The binder covered a patch of helices and loops on a bacterial co-chaperone DjlA N-terminal domain-containing protein. Leucine, isoleucine, valine and cysteine side chains made much of this surface hydrophobic, and several acidic residues lay among them.

The target sequence was: MRKYPPNSPEAAARIVALTLIADGDVNKAELALLDAVAAHEQLGLEREALHGVIDAFCEDLLSSQQLAWSDSCPVDAYTLAALMGEIDAPALRRKVLDLCVRLAQVDGHVAAGESVVLAAAAEHWRLHPGPRAPAADGMHGLAQP

The starting binder, a helical minibinder of 63 residues, was: QPSPAAVQAQRMLVFAASRFLRNHGLDRLRERVLRAYEEEPFGPELREAMRDFRRALERIKAQ

In silico complex, binder last:
């Protein structure tokens, strides 16, 4: 699985692509779904760049699976955690979750509350709040009463 | 019966294969993969189609 810079549009786009691939309808036109939620605009990518991220992700899945054409999942828990760990900015995490929910709703194949990918992302990001850890009772440079 | 993880894995592989085949103009094999998946997701027709896909993938990546 290739690596993207942390909080990059490409890293975010790959998580959106995972939702489309894992929970979507194989026979639906994925381009129409992405357009319906304006995914490329929301992520700050050109439309072609978003499609390039999807293609790259598919190639990475196929490369890893060529060793395991079996009943094994090509995206194991370690790989899933690595993908989610590329995003640690709270605003970007919320945007990705919102896009994935909207994508699942437009697709209609899996309800957003039933998405394994959404549940995994929400749980991972809940457990790993990122390097801007809240000073729970105050902010740096200004203590709150 | 296949596990939920196996069902998800096969779905993801079929999606990735379908996209690869479309991007390389292999429309007949792509249609064959998708039809076989739709008819019987863990059936012999899909296994055969995916085997042929693997050969095409290896050939194209060797160029």
């Amino acid at each position: 699985m290739r690596k993207y810079p942390p909080n990059s549009p490409e890293a975010a786009a790959r998580i959106v692509a995972l939702t489309l691939i894992a929970d979507g309808d194989v026979n639906k036109a994925e381009l129409a779904l992405l357009d319906a939620v304006a995914a490329h605009e929301q992520l700050g990518l050109e439309r072609e760049a978003l499609h390039g991220v999807i293609d790259a992700f598919c190639e990475d899945l196929l490369s890893s699976q060529q060793l395991a054409w079996s009943d094994s999942c090509p995206v194991d828990a370690y790989t899933l955690a690595a993908l989610m760990g590329e995003i640690d900015a709270p605003a970007l995490r919320r945007k990705v979750l919102d896009l994935c929910v909207r994508l699942a709703q437009v697709d209609g194949h899996v309800a957003a509350g039933e998405s394994v990918v959404l549940a995994a992302a929400a749980e991972h990001w809940r457990l790993h709040p990122g390097p801007r850890a809240p000073a729970a009772d105050g902010m740096h440079g200004l203590a709150q009463p | 019966q296949p596990s939920p993880a196996a069902v998800q894995a096969q779905r993801m592989l079929v999606f990735a294969a379908s996209r690869f085949l479309r991007n390389h103009g292999l429309d007949r094999l792509r249609e064959r993969v998708l039809r076989a998946y739709e008819e019987e997701p863990f059936g012999p027709e899909l296994r055969e189609a995916m085997r042929d896909f693997r050969r095409a993938l290896e050939r194209i990546k060797a160029q």

All structures and binding outcomes here were predicted by computer, and none was measured. Each design made one swap in the parent sequence, meaning the best binder up to that point.

The first design was A16Y, in helix 1, where the alanine rested against the target's C58 and L62. When this swap was put into the binder, predicted affinity fell sharply, and A16 was kept. The variant could not be placed reliably on the target, so no new contacts could be read. A space that suited a methyl group probably had no room for a phenol ring.

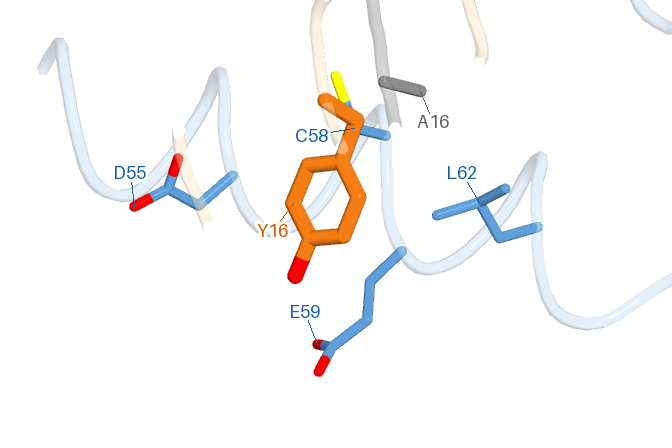
A16Y is shown beside the target's D55, C58, E59 and L62, with the old side chain gray, the new one orange and target residues blue. The close-ups each come from a single predicted structure, whose polar contacts are dashed; a bond that most other predictions lack is treated as absent in the text.

R11I replaced a helix 1 arginine that hydrogen-bonded to the target's backbone at A22 and G24 and leaned on its V26. Judged against the parent sequence, the variant's modelled hold was neither firmer nor looser, so R11 stayed. Isoleucine kept the V26 contact, and the binder's V14 joined it, while the binder's R19 and R22 lost their salt bridges to target E30. Hydrophobic packing may have offset the lost polar contacts.

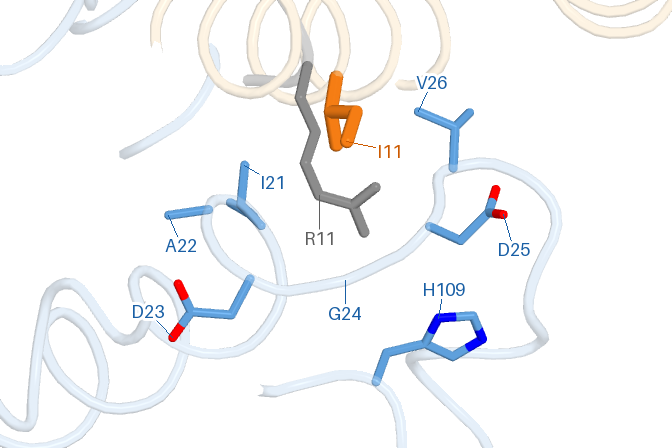
R11I is shown with the target's I21 through V26 and H109.

N23K, farther along helix 1, changed an asparagine that hydrogen-bonded to the target's D55. The swap seemed to help predicted binding, and this design became the parent sequence. The lysine formed a salt bridge with target E59, while the binder's M12 lost touch with target L61. A longer, positively charged side chain probably suited this acidic stretch of helix better than a short, neutral amide.

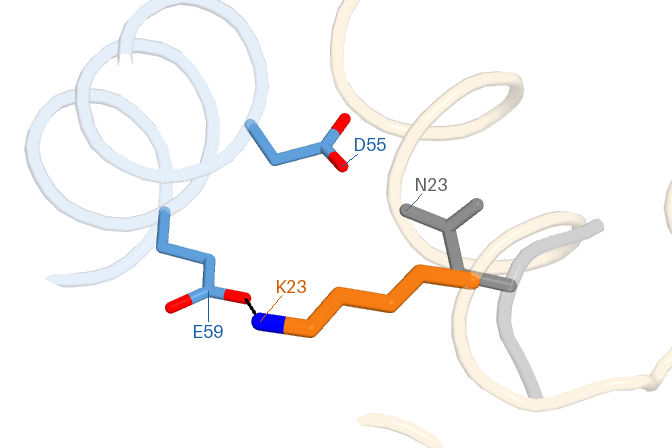
N23K is shown with the target's D55 and E59.

F15Y added a hydroxyl to a helix 1 ring that sat among the target's L20, I21, V26, E30 and C58. The prediction was that binding would be essentially untouched, and the swap was not carried forward. Tyrosine met the same residues, and the binder's F20 gained a contact with target E59. The ring common to both residues apparently did the work.

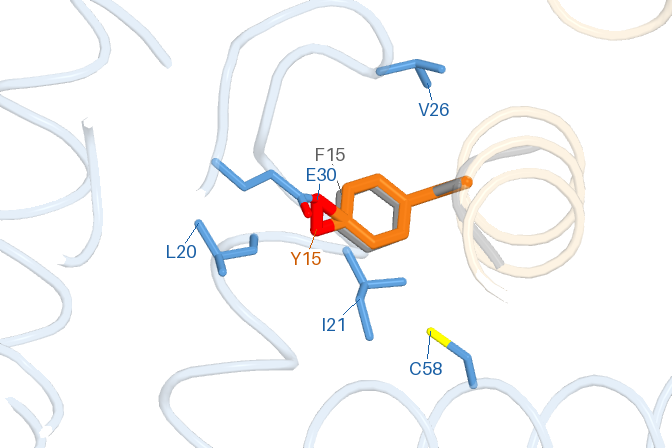
F15Y is shown among the target's L20, I21, V26, E30 and C58.

In helix 2, L34P replaced a leucine that only grazed the target's V26 and N27. With proline in the binder, computed affinity fell, and leucine was retained. Proline kept only a faint contact with N27, although helix 1 gained some packing elsewhere. Because proline lacks the amide hydrogen needed for helical hydrogen bonding, the cost probably arose within the binder's own fold.

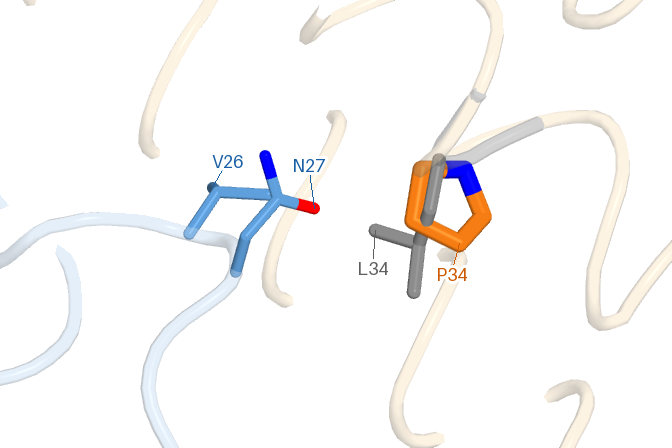
L34P is shown near the target's V26 and N27.

A9W changed a helix 1 alanine that lay against P74 in a target loop. Compared with the parent sequence, the variant had a looser predicted hold and was set aside. Tryptophan reached the target's Q66, S70, C73 and P74 and hydrogen-bonded to its backbone at A68, but the binder's M12 shifted from target P74 to V75. The large ring may have made its extra contacts by disturbing the fit around it.

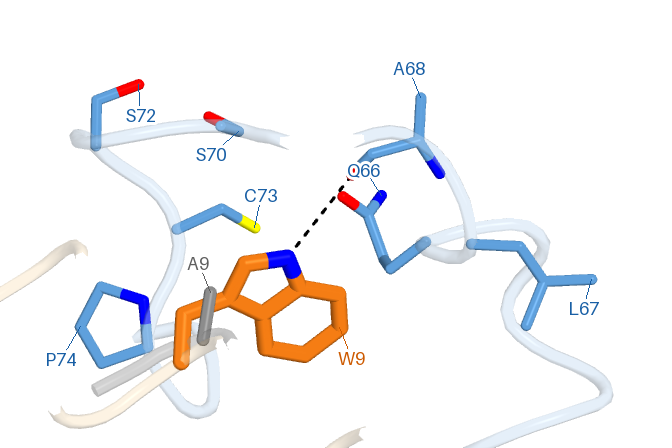
A9W is shown with target residues including Q66, A68, S70, C73 and P74.

Near the start of helix 1, A6I replaced an alanine that touched the target's D71. This change seemed to hurt modelled binding badly, and it was dropped. No dependable arrangement of the complex emerged. Isoleucine is bulky and branches at its beta carbon, so it may have crowded the target loop where alanine allowed a close approach.

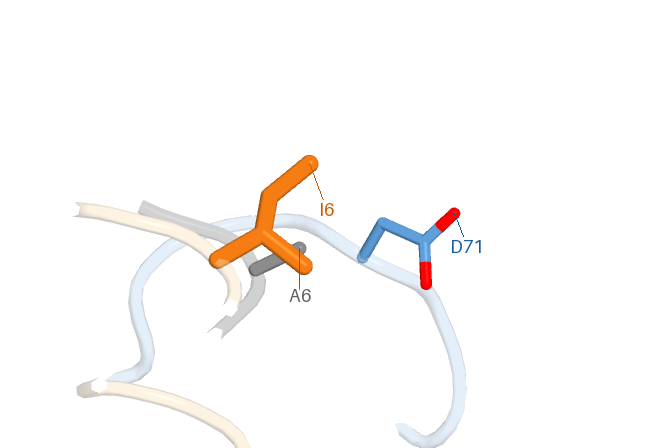
A6I is shown laid onto the parent sequence's pose, beside the target's D71.

A6T put threonine in place of the same alanine, opposite target D71. Binding was predicted to be compromised, though less than with isoleucine, and A6 remained. Threonine only brushed D71, while the binder's Q8 settled against target A22. Since polar and nonpolar replacements both fared worse, their shared branching and extra size were the likelier cause.

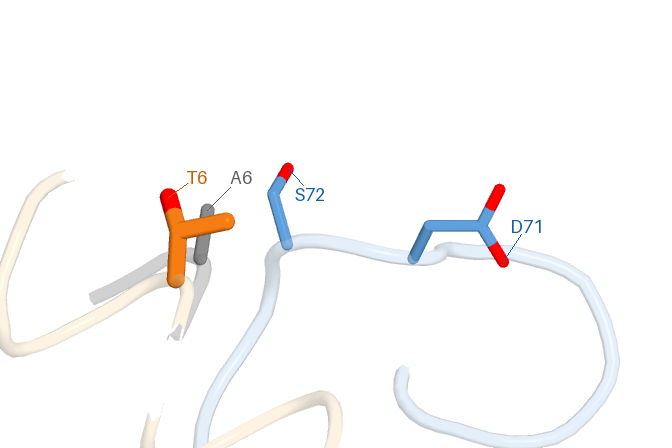
A6T is shown with the target's D71 and S72.

K61S shortened a helix 3 lysine that, in the parent sequence, made only glancing contact with the target's S63. When serine went into the binder, predicted affinity held, and the parent sequence stood. Serine found no lasting partner on the target, which suggested that the light contact had contributed little.

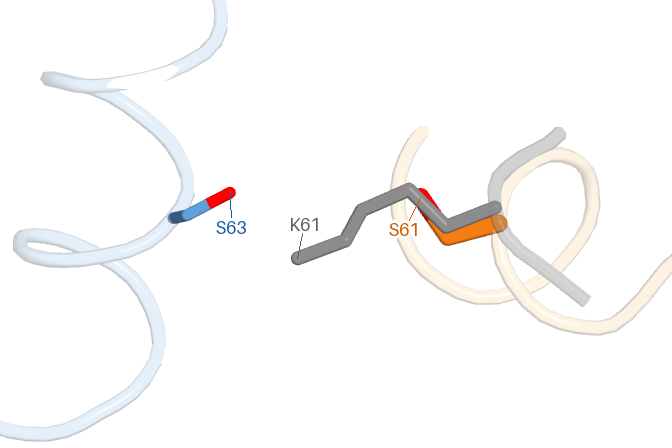
K61S is shown near the target's S63.

A9G removed the helix 1 methyl group that rested on target P74. Against the parent sequence, the computed hold was looser, so alanine stayed. Glycine merely skimmed the target's S72, C73 and P74, although the binder's R11 regained a hydrogen bond to the backbone of target G24. Glycine offers little to pack and tends to destabilize helices. Taken with A9W, the result suggested that this position needed a side chain, but a small one.

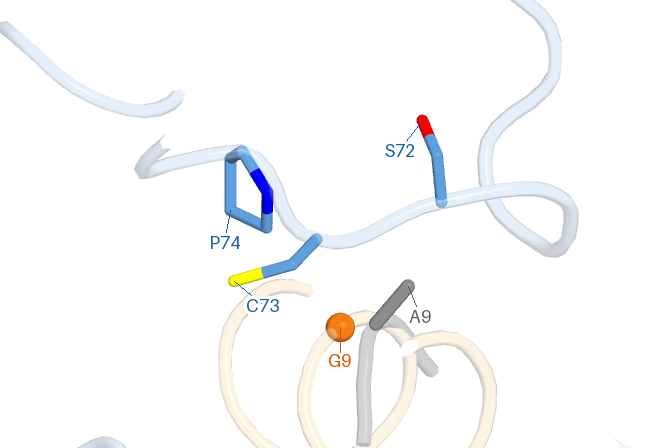
A9G is shown with the target's S72, C73 and P74.

Q8F replaced a helix 1 glutamine that lightly touched the target's A22, D23 and V116. The swap appeared to hurt predicted binding and was not kept. Phenylalanine pressed against the target's I21, A22, C73 and V116, while the binder's M12 left target A22 and picked up L61 and V75. As with A9W, a new ring may have displaced a methionine that was already well seated.

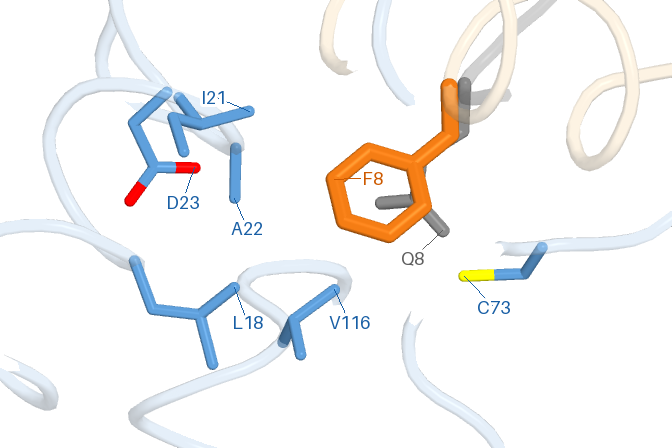
Q8F is shown among the target's L18, I21, A22, D23, C73 and V116.

E38N changed a helix 2 glutamate that scarcely reached the target's N27. Binding was expected to be about the same after this swap, and E38 was left in place. Asparagine hydrogen-bonded to N27, and the binder's R11 gained a contact with target H109. A hydrogen bond at the rim of an interface competes with water, which could explain the lack of benefit.

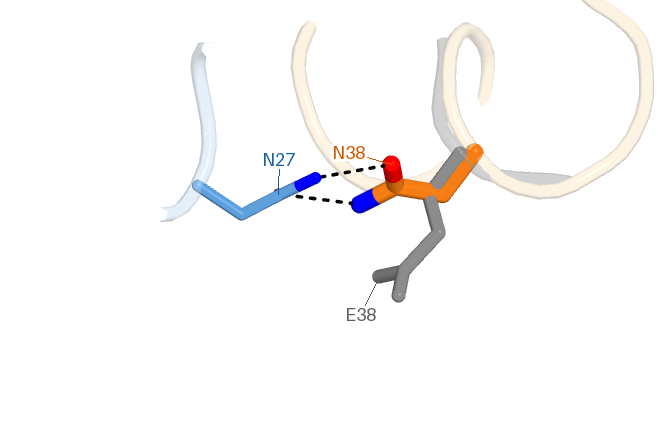
E38N is shown beside the target's N27.

R11W replaced the helix 1 arginine, which in this parent sequence bonded to the backbone of target A22 and lay against V26. With tryptophan in the binder, modelled affinity dropped, and arginine was retained. The new residue hydrogen-bonded to the target's backbone at I21 and G24 and covered G24, D25 and V26. Meanwhile the binder's A9 parted from target P74, and its R22 from target E30. R11I had lost that salt bridge without penalty, so the bulk of the ring was the more plausible problem.

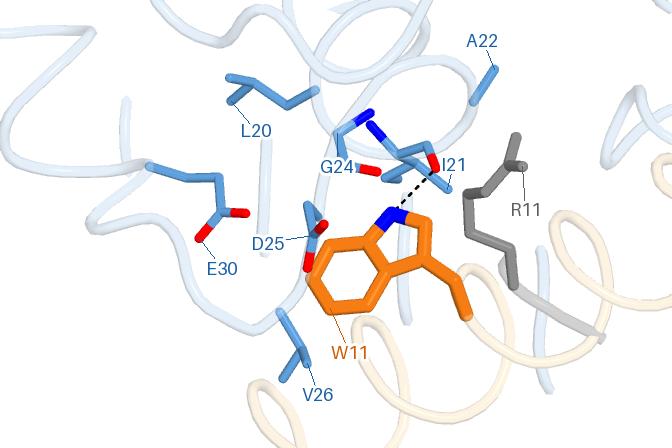
R11W is shown with target residues including I21, A22, G24, D25 and V26.

In helix 3, F53H changed a phenylalanine that nestled against the target's L62 and W69. Judged against the parent sequence, the predicted hold was far looser, and the design was discarded. Histidine still met L62 but no longer reached W69. Its smaller, more polar ring probably matched this hydrophobic spot poorly.

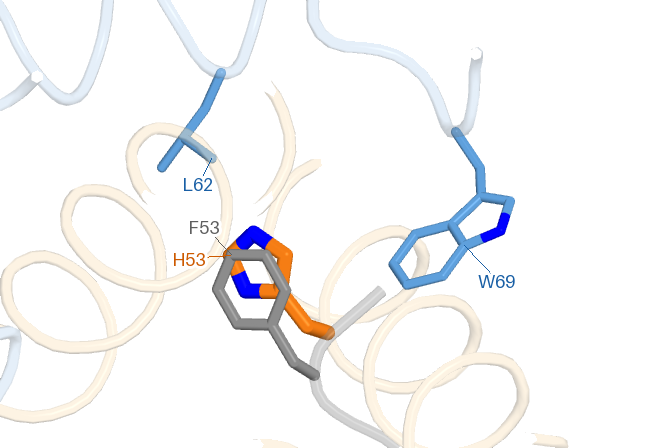
F53H is shown with the target's L62 and W69.

K61M substituted methionine for the helix 3 lysine that grazed target S63. This change seemed to hurt computed binding, so K61 stayed. Methionine made faint contacts with the target's E59 and S63, and helix 1 gained some packing elsewhere. These contacts did not explain the decline, and neither did loss of charge alone, since serine had been tolerated.

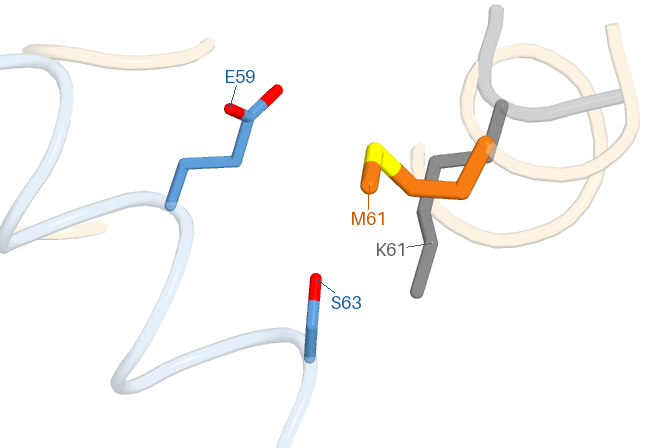
K61M is shown near the target's E59 and S63.

F20Y altered a helix 1 phenylalanine that leaned on the target's L62. By prediction, the swap would probably leave binding unchanged, and it was not adopted. Tyrosine kept L62 and added target E59, while the binder's Q10 met target W69. As at position 15, the hydroxyl appeared to be accommodated without adding much.

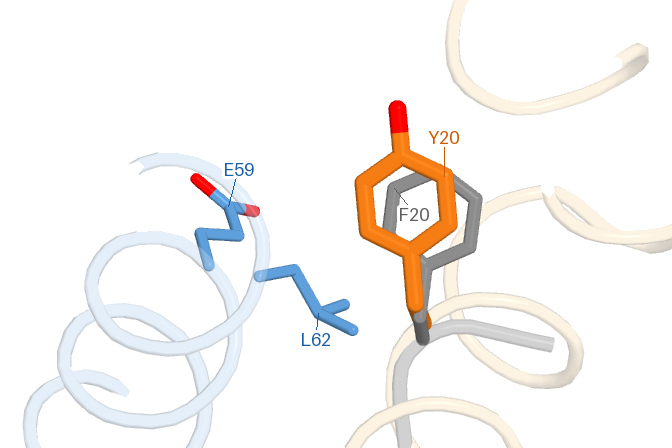
F20Y is shown with the target's E59 and L62.

L57F replaced a helix 3 leucine that only just reached the target's L62. When phenylalanine was put into the binder, predicted affinity rose, and this design became the parent sequence. The ring lay against the target's L62 and S63. Target E59 also gained a contact with the binder's F20 and a salt bridge with its K61. The larger side chain probably filled space that leucine had left open and helped seat helix 3.

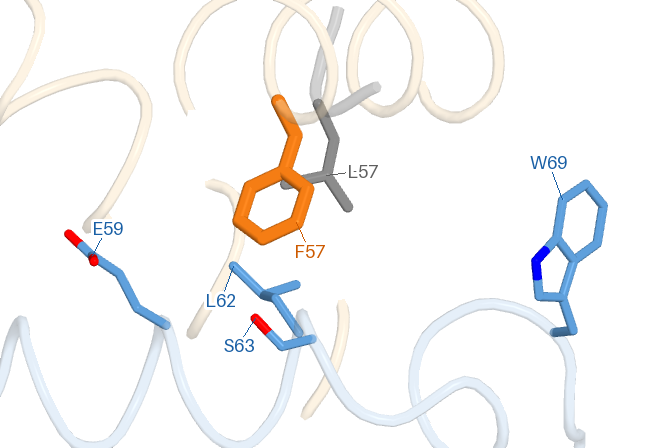
L57F is shown with the target's E59, L62, S63 and W69.

The best design overall carried N23K and L57F, and it ranked far above the starting binder in predicted binding, with a confidently modelled interface. Its sequence was: QPSPAAVQAQRMLVFAASRFLRKHGLDRLRERVLRAYEEEPFGPELREAMRDFRRAFERIKAQ

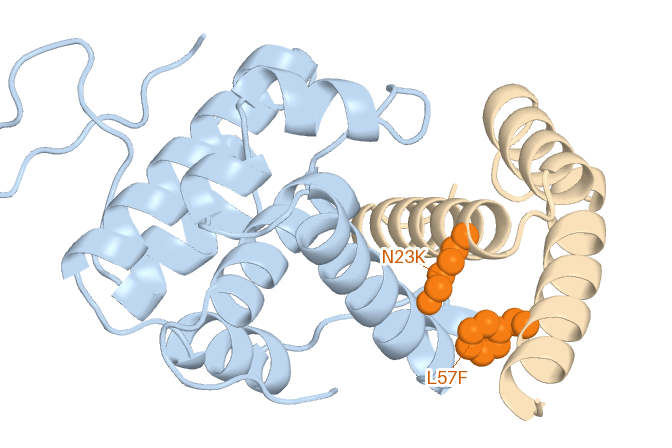
The whole final complex is shown with the target pale blue, the binder pale orange and the side chains from N23K and L57F as orange spheres.

For this target, the predictions favored a binder that laid helix 1 across the hydrophobic patch and supported it with helix 3. The binder's M12 and an aromatic ring at position 15 covered the area around target I21. Around target L62, phenylalanine was preferred to histidine at binder position 53 and to leucine at 57, while position 20 accepted phenylalanine or tyrosine. Positive side chains matched the target's acidic E30, D55 and E59. The binder's R19, R22, K23 and K61 supplied these salt bridges, although only for K23 did a swap point directly to a benefit.

Where helix 1 approached the target closely, at binder positions 6, 9 and 16, the predictions favored alanine over every replacement tried. They also argued against large rings at 8 and 11, proline at 34 and methionine at 61. Extra contacts alone were a poor guide: added bulk improved predicted binding where there seemed to be a gap to fill, and weakened it where the surfaces appeared to fit already.